Side-chain changes in a minibinder against ATP synthase subunit delta

A phenylalanine was the lone aromatic residue in the binding site on ATP synthase subunit delta from the Bacteroidota/Chlorobiota group. The rest of this mostly helical surface mixed aliphatic side chains with polar and charged ones.

Target sequence: MQEISHPVARRYARALFEEARARGQAEAIDADVAALHEAFAASRELARVFESPVIPREKKKKIIETLFAGRLQPLTIRFLELLVEKERENLLPAIVAAYRALQDEAQGIVEAHVRTAFPLDEAGARPLVEKLERLTGKKIRLQLKQDPSLIGGVVVRVGDTVYDGSVRQQLTALRERLRRRATFVNGSNESR

The binder had 63 residues and met the target with two helices.

Starting sequence: GMTKEEKKAAQYALARSIRKQRPELIQQFKDTPPDFGRLRATLAFIINALVTIITLLEEEAAK

Backbone model:
Amino acid sequence: MQEISHPVARRYARALFEEARARGQAEAIDADVAALHEAFAASRELARVFESPVIPREKKKKIIETLFAGRLQPLTIRFLELLVEKERENLLPAIVAAYRALQDEAQGIVEAHVRTAFPLDEAGARPLVEKLERLTGKKIRLQLKQDPSLIGGVVVRVGDTVYDGSVRQQLTALRERLRRRATFVNGSNESR
Amino acid sequence: GMTKEEKKAAQYALARSIRKQRPELIQQFKDTPPDFGRLRATLAFIINALVTIITLLEEEAAK
């Protein structure tokens, strides 16, 4: 029932993404999408208002205009109003995710999710980023997370590919992951 | 499905919920260090936006 696939969300994201670029407003609209994501993540009550069925659609559109006039681009405001008209407010998280994927594709950026057993700042992670950039041929956006349950080293996930960074296995695991997509990260079965 | 009275009650209940939430956001803003400028700006926006939302909700319910 709760399908992971959101083809409707992807269509809305692509429409906004392409319209922003056609108007020469890509940077401004990209920033607006990020700001919306952050605001709704920071306030459950704001999200409840946006999704509430007890607020008439015309009132929701007025709330959106009142709150965001002068803060978001008019295109972004009209996009939110369209979601309200089509009763697609609940897709906003999926739309934001799809929009971010379009941004990354256009910029040749790939996310790398890095888990370490100990604290690692971005300066300490730089050699890994450089290695990943050489292996993939793309820019890497690093997502760092400390995971004390790891036994030494570091685990890196790029897309569906996982690299086990244990000292003895690091090189072998990287070669295997580049060839197969099968992964040591059966342990990423979110054991806890 | 909801009657007019039920919608009014729900709108007032949402406004009350927002009023209860706002002081917590103000405290979170005060507790956020200045070097987290983006988070601080987001909280400031939400804090002010919730006042506007309360006003619009209560105006709608009063009709």
């Amino acid at each position: 029932m709760q399908e992971i696939s959101h083809p409707v969300a992807r269509r809305y994201a692509r429409a906004l993404f392409e319209e922003a670029r056609a108007r020469g407003q890509a940077e401004a609209i990209d920033a607006d999408v990020a700001a919306l994501h952050e605001a709704f993540a920071a306030s459950r009550e704001l999200a409840r208002v946006f999704e509430s069925p007890v607020i008439p659609r015309e009132k929701k559109k007025k709330i959106i205009e009142t709150l965001f006039a002068g803060r978001l681009q008019p295109l972004t405001i009209r996009f939110l109003e369209l979601l309200v008209e089509k009763e697609r407010e609940n897709l906003l998280p999926a739309i934001v995710a799809a929009y971010r994927a379009l941004q990354d594709e256009a910029q040749g950026i790939v996310e790398a999710h890095v888990r370490t057993a100990f604290p690692l700042d971005e300066a300490g992670a730089r050699p890994l980023v450089e290695k990943l950039e050489r292996l993939t041929g793309k820019k890497i956006r690093l997502q760092l997370k400390q995971d004390p349950s790891l036994i030494g080293g570091v685990v890196v996930r790029v897309g569906d590919t996982v690299y086990d960074g244990s000292v003895r296995q690091q090189l072998t695991a990287l070669r295997e992951r580049l060839r197969r997509r099968a992964t040591f990260v059966n342990g990423s079965n979110e054991s806890r | 499905g909801m009657t007019k009275e039920e919608k009014k009650a729900a709108q007032y209940a949402l406004a009350r919920s927002i009023r209860k939430q706002r002081p917590e956001l103000i405290q979170q803003f005060k507790d956020t260090p200045p070097d987290f400028g983006r988070l601080r700006a987001t909280l400031a926006f939400i804090i002010n936006a919730l006042v506007t939302i309360i006003t619009l909700l209560e105006e709608e319910a009063a009709k």

Every structure and binding effect described here was computed, not measured. Each candidate was made from the best design so far, called the baseline, and compared with it.

Candidate 1. The change was L to I at position 57, in the binder's second helix, where leucine rested against target I55. Under this change, predicted affinity moved upward, and I57 entered the baseline. Isoleucine touched the same residue, so the contacts did not explain the gain, although its branching may have fitted better.

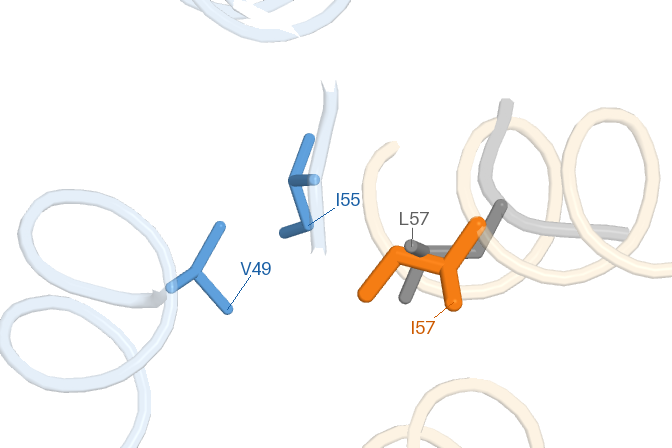
L to I at position 57, with the old side chain gray, the new one orange, and target V49 and I55 blue. In every panel, a dashed line is a polar contact in that particular model; the text goes by what most predictions agree on, which may be fewer bonds.

Candidate 2. This combined L to T at position 25, R to V at position 38 and F to Q at position 45. Binder L25 had grazed target A42 and S43, R38 had formed a salt bridge with target E38, and F45 had lain against target L67, F68 and R71. Against the baseline, the variant was predicted to bind far more weakly, and it was dropped. It could not be placed reliably. Losing both a charge pair and aromatic packing was a plausible cause, but no change was isolated.

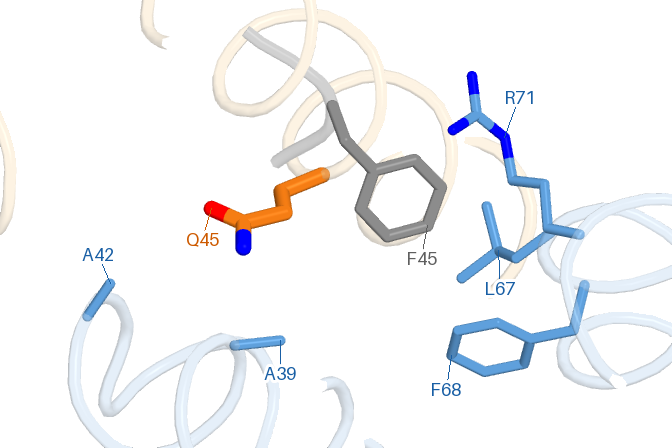
F to Q at position 45, overlaid on the baseline pose near target L67, F68 and R71.

Candidate 3. The change was T to L at position 52, where the second-helix threonine touched target T66 and L67. Computed affinity for the target worsened greatly, and T52 stayed. No dependable pose emerged, but leucine may have been too large for the space.

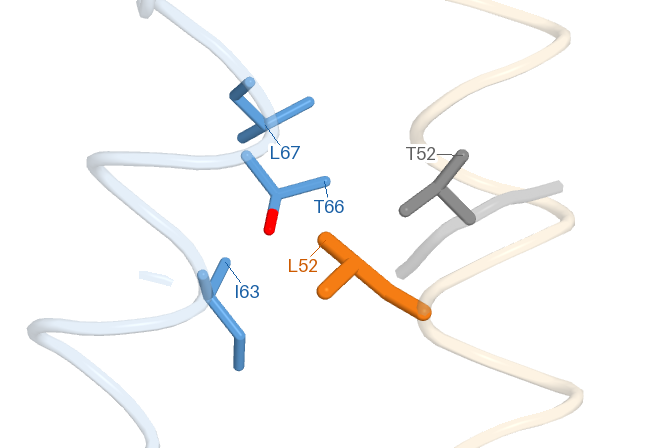
T to L at position 52, beside target I63, T66 and L67.

Candidate 4. The changes were L to A at position 14, Q to F at position 21 and E to K at position 60. In the binder's first helix, L14 had touched target V49 and I55, and Q21 had hydrogen-bonded to target S43. In the second, E60 had met target P56 and K59. The set greatly weakened predicted binding and was discarded. With the pose uncertain, lost packing, a lost hydrogen bond and repulsion from target K59 were all possible causes.

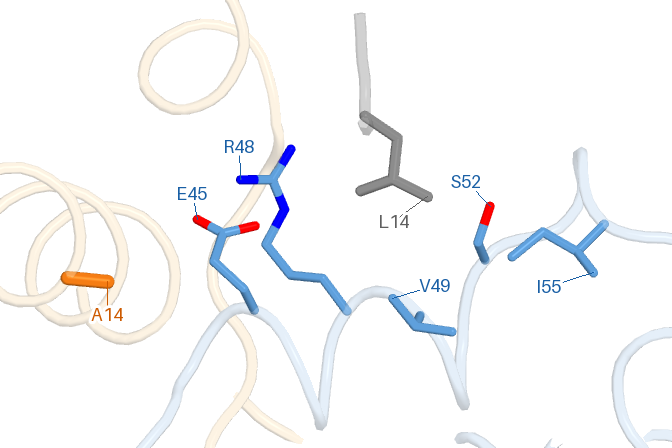
L to A at position 14, overlaid on the baseline pose near target R48, V49 and I55.

Candidate 5. This joined T to K at position 42, L to T at position 56 and E to K at position 60, all in the second helix. Binder T42 had contacted target E38, L56 had covered target I63, and E60 had adjoined target P56 and K59. Modelled affinity decreased sharply relative to the baseline, which was retained. No trustworthy complex resulted. Lysine near target K59 was again suspect, though reduced hydrophobic cover or crowding at position 42 could also have mattered.

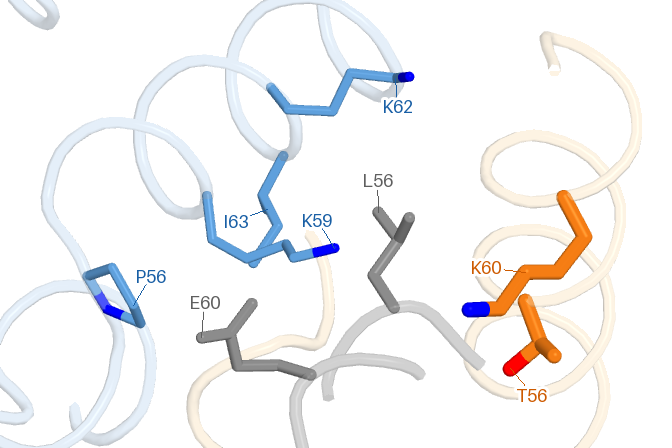
L to T at position 56 and E to K at position 60, overlaid on the baseline pose near target P56, K59 and I63.

Candidate 6. The change was I to V at position 46, where the second-helix isoleucine met target A39, A42 and S43. The computed verdict was beneficial, and V46 was carried forward. Valine touched only target A39. A smaller side chain may have let the helices settle together more comfortably despite the reduced contact.

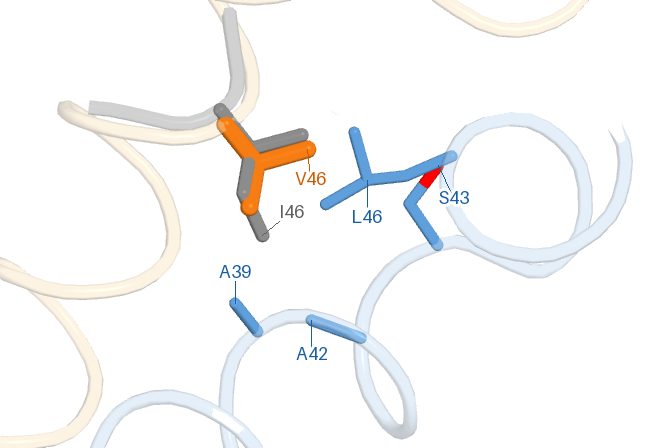
I to V at position 46, beside target A39, A42 and S43.

Candidate 7. The change was R to W at position 38, replacing the second-helix arginine paired with target E38. Predicted affinity moved downward, and R38 stayed. Tryptophan still leaned on the glutamate but could not form the salt bridge, which probably accounted for the loss.

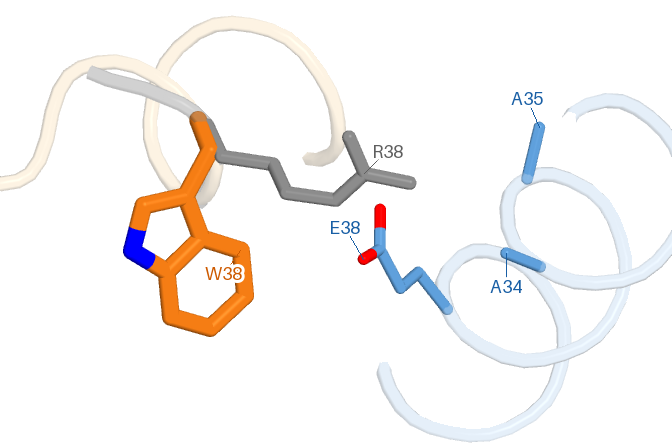
R to W at position 38, beside target A34, A35 and E38.

Candidate 8. The change was Q to E at position 21, where glutamine hydrogen-bonded to target S43 and touched target E45. The variant was predicted to bind tighter than the baseline and replaced it. Glutamate kept those contacts and added hydrogen bonds to the backbone of target R44 and E45, while binder L14 gained packing against target V49. Target R44 and E45 began a helix, where exposed backbone amides likely favored a negative charge.

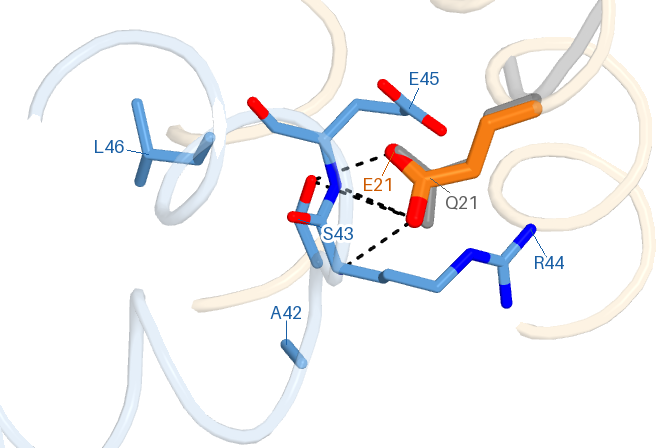
Q to E at position 21, beside target S43, R44 and E45.

Candidate 9. The change was L to F at position 14, where leucine sat among target R48, V49 and I55. Expected affinity worsened greatly, and the baseline stood. The variant had no reliable pose to explain this. The larger ring may have been hard to accommodate with the rest of the binder unchanged.

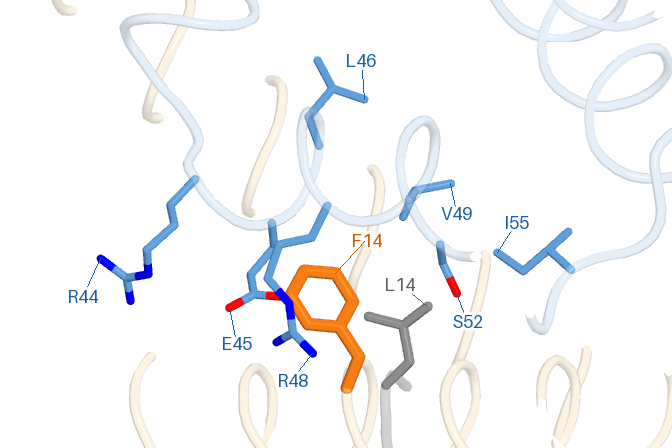
L to F at position 14, overlaid on the baseline pose near target R48, V49 and I55.

Candidate 10. The change was R to K at position 38, again at the salt bridge to target E38. It greatly weakened predicted binding and was not kept. The complex could not be modelled with confidence. Since lysine preserved the charge, arginine's reach or its broad hydrogen-bonding tip probably mattered too.

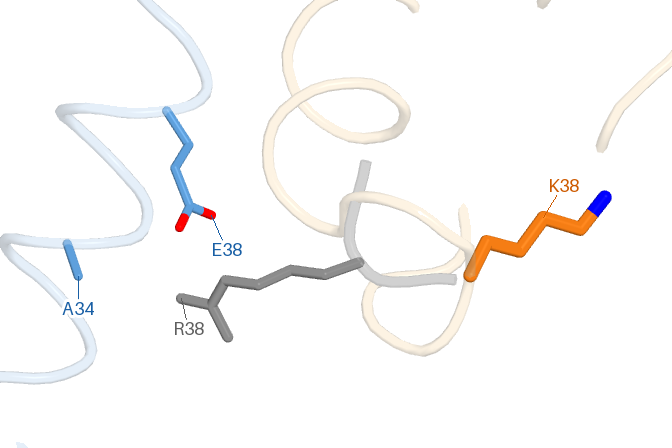
R to K at position 38, overlaid on the baseline pose near target A34 and E38.

Candidate 11. This combined L to F at position 14, D to G at position 35 and V to A at position 51. Binder L14 had touched target R48, V49 and I55, whereas D35, in a loop, and V51, in the second helix, had no consistent target contact. Predicted affinity increased relative to the baseline, and all three changes were adopted. Phenylalanine kept leucine's partners and also reached target S52, while G35 and A51 made no lasting contact. Because F14 alone had fared badly, one or both companions may have adjusted the binder to accommodate the ring.

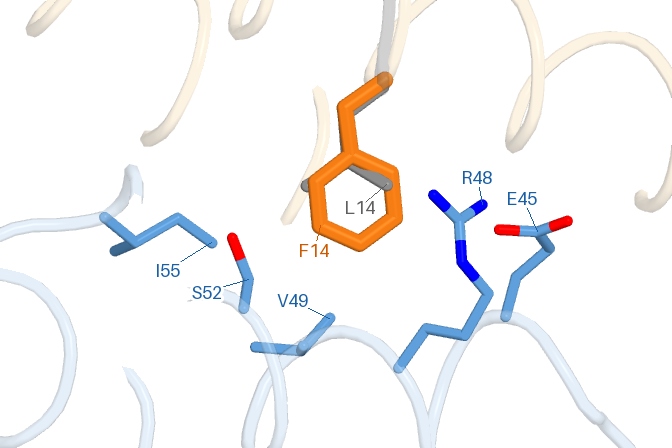
L to F at position 14, beside target R48, V49, S52 and I55.

Candidate 12. The changes were F to Y at position 14, I to K at position 18 and E to Q at position 21. Binder F14 had met target R48, V49, S52 and I55, I18 had touched target E45, and E21 had bonded to target S43 and the adjoining backbone. The computed verdict was strongly detrimental, and none was kept. The pose was uncertain. Reversing candidate 8 probably contributed, as might adding polar groups at two packing positions.

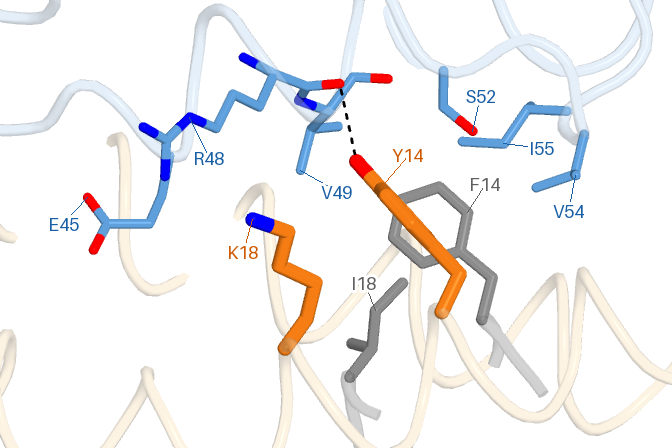
F to Y at position 14 and I to K at position 18, beside target E45, R48, V49 and I55.

Candidate 13. The change was F to H at position 45, where the second-helix ring lay against target F68 and R71. Modelled affinity moved downward, and F45 stayed. Histidine touched and hydrogen-bonded to target R71 but lost target F68, suggesting that the aromatic contact was worth more than the new bond.

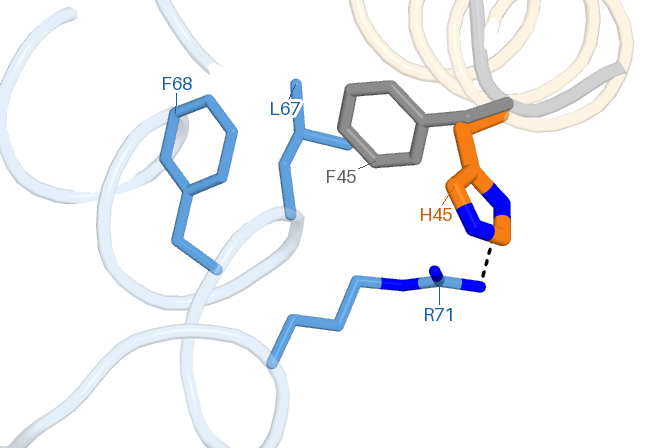
F to H at position 45, beside target L67, F68 and R71.

Candidate 14. The change was V to R at position 46, where valine touched target A39. The variant was predicted to bind far more weakly than the baseline and was set aside. Arginine reached target A42 and S43 and formed a salt bridge with target E45. However, binder S17 lost its hydrogen bond to that glutamate, and binder E21 left target S43, pairing with target R48 but lying near the like charge of target E45. The long side chain apparently disrupted the existing polar network.

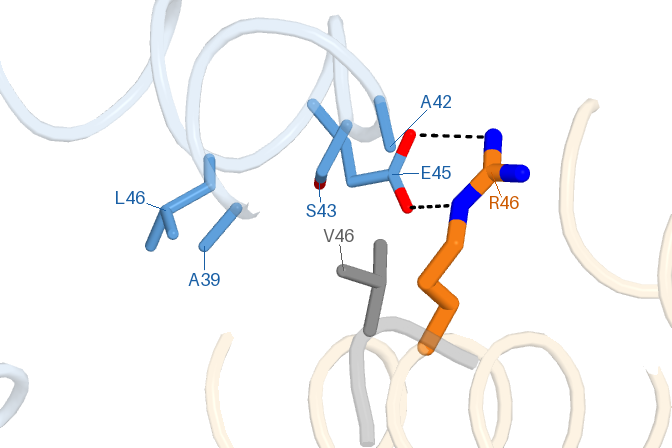
V to R at position 46, beside target A39, A42, S43 and E45.

Candidate 15. This joined S to E at position 17, R to H at position 38 and T to R at position 42. Binder S17, in the first helix, had hydrogen-bonded to target E45, while R38 and T42 had contacted target E38. Predicted affinity worsened, and the baseline remained. Binder E17 brought a like charge near target E45, H38 exchanged the salt bridge for a hydrogen bond, and R42 still touched target E38. Poorer charge matching was a likely cause, though the effects could not be separated.

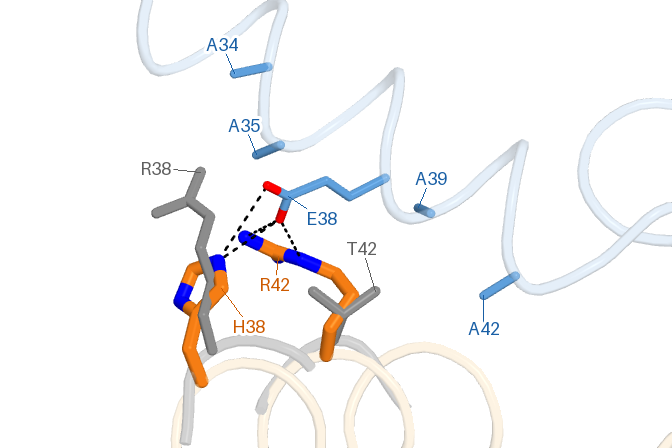
T to R at position 42 and R to H at position 38, beside target A35, E38 and A39.

Candidate 16. The changes were R to E at position 38, V to M at position 46 and I to E at position 53. Binder R38 had paired with target E38, V46 had touched target A39, and I53 had nestled among target V49, I63 and L67. Together they greatly weakened predicted binding and were rejected. No credible pose was obtained. Charge repulsion, added bulk and a carboxylate in a hydrophobic patch could each have contributed.

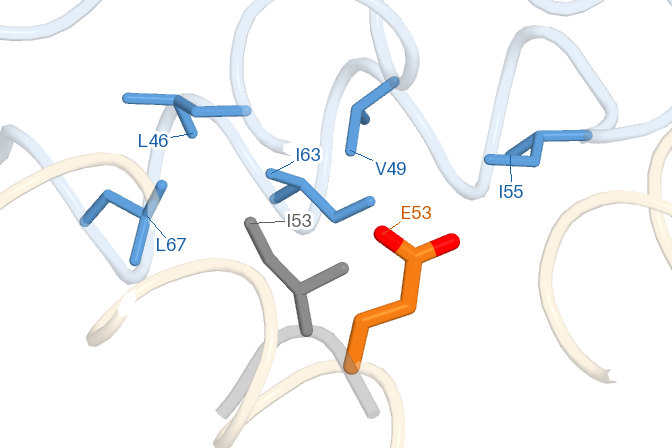
I to E at position 53, overlaid on the baseline pose near target V49, I63 and L67.

The best design was candidate 11, predicted to bind far better than the start. It differed by carrying F14, E21, G35, V46, A51 and I57.

Final sequence: GMTKEEKKAAQYAFARSIRKERPELIQQFKDTPPGFGRLRATLAFVINALATIITLIEEEAAK

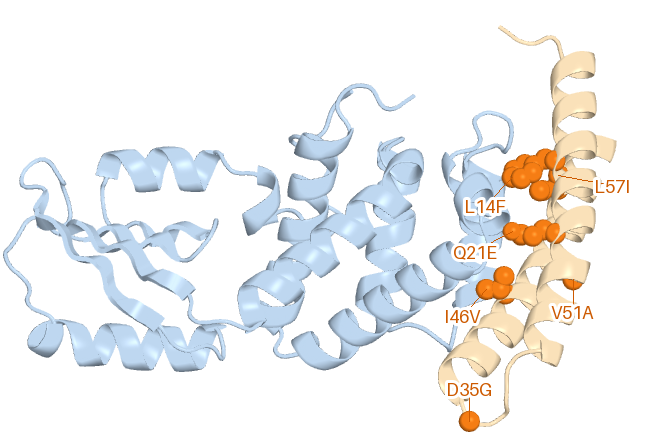
The final complex, with the target pale blue, the binder pale orange, and side chains that differ from the start as orange spheres.

The predictions favored a closely fitted, largely hydrophobic second helix: F45 against target F68 and R71, a small V46 against target A39, a compact T52 beside target T66 and L67, and I57 on target I55. Binder I53 and L56 covered the patch around target I63, although neither was changed alone. Around this core, the predictions favored arginine at position 38 for target E38, and glutamate at position 21 for target S43 and the neighboring backbone. Binder F14 was favored only in company with G35 and A51.

The changes to avoid, by these predictions, were leucine at position 52, arginine at 46, histidine at 45, and lysine or tryptophan at 38. Combined changes also argued, less directly, against placing like charges beside target E38, E45 or K59, or any charge in the hydrophobic patch.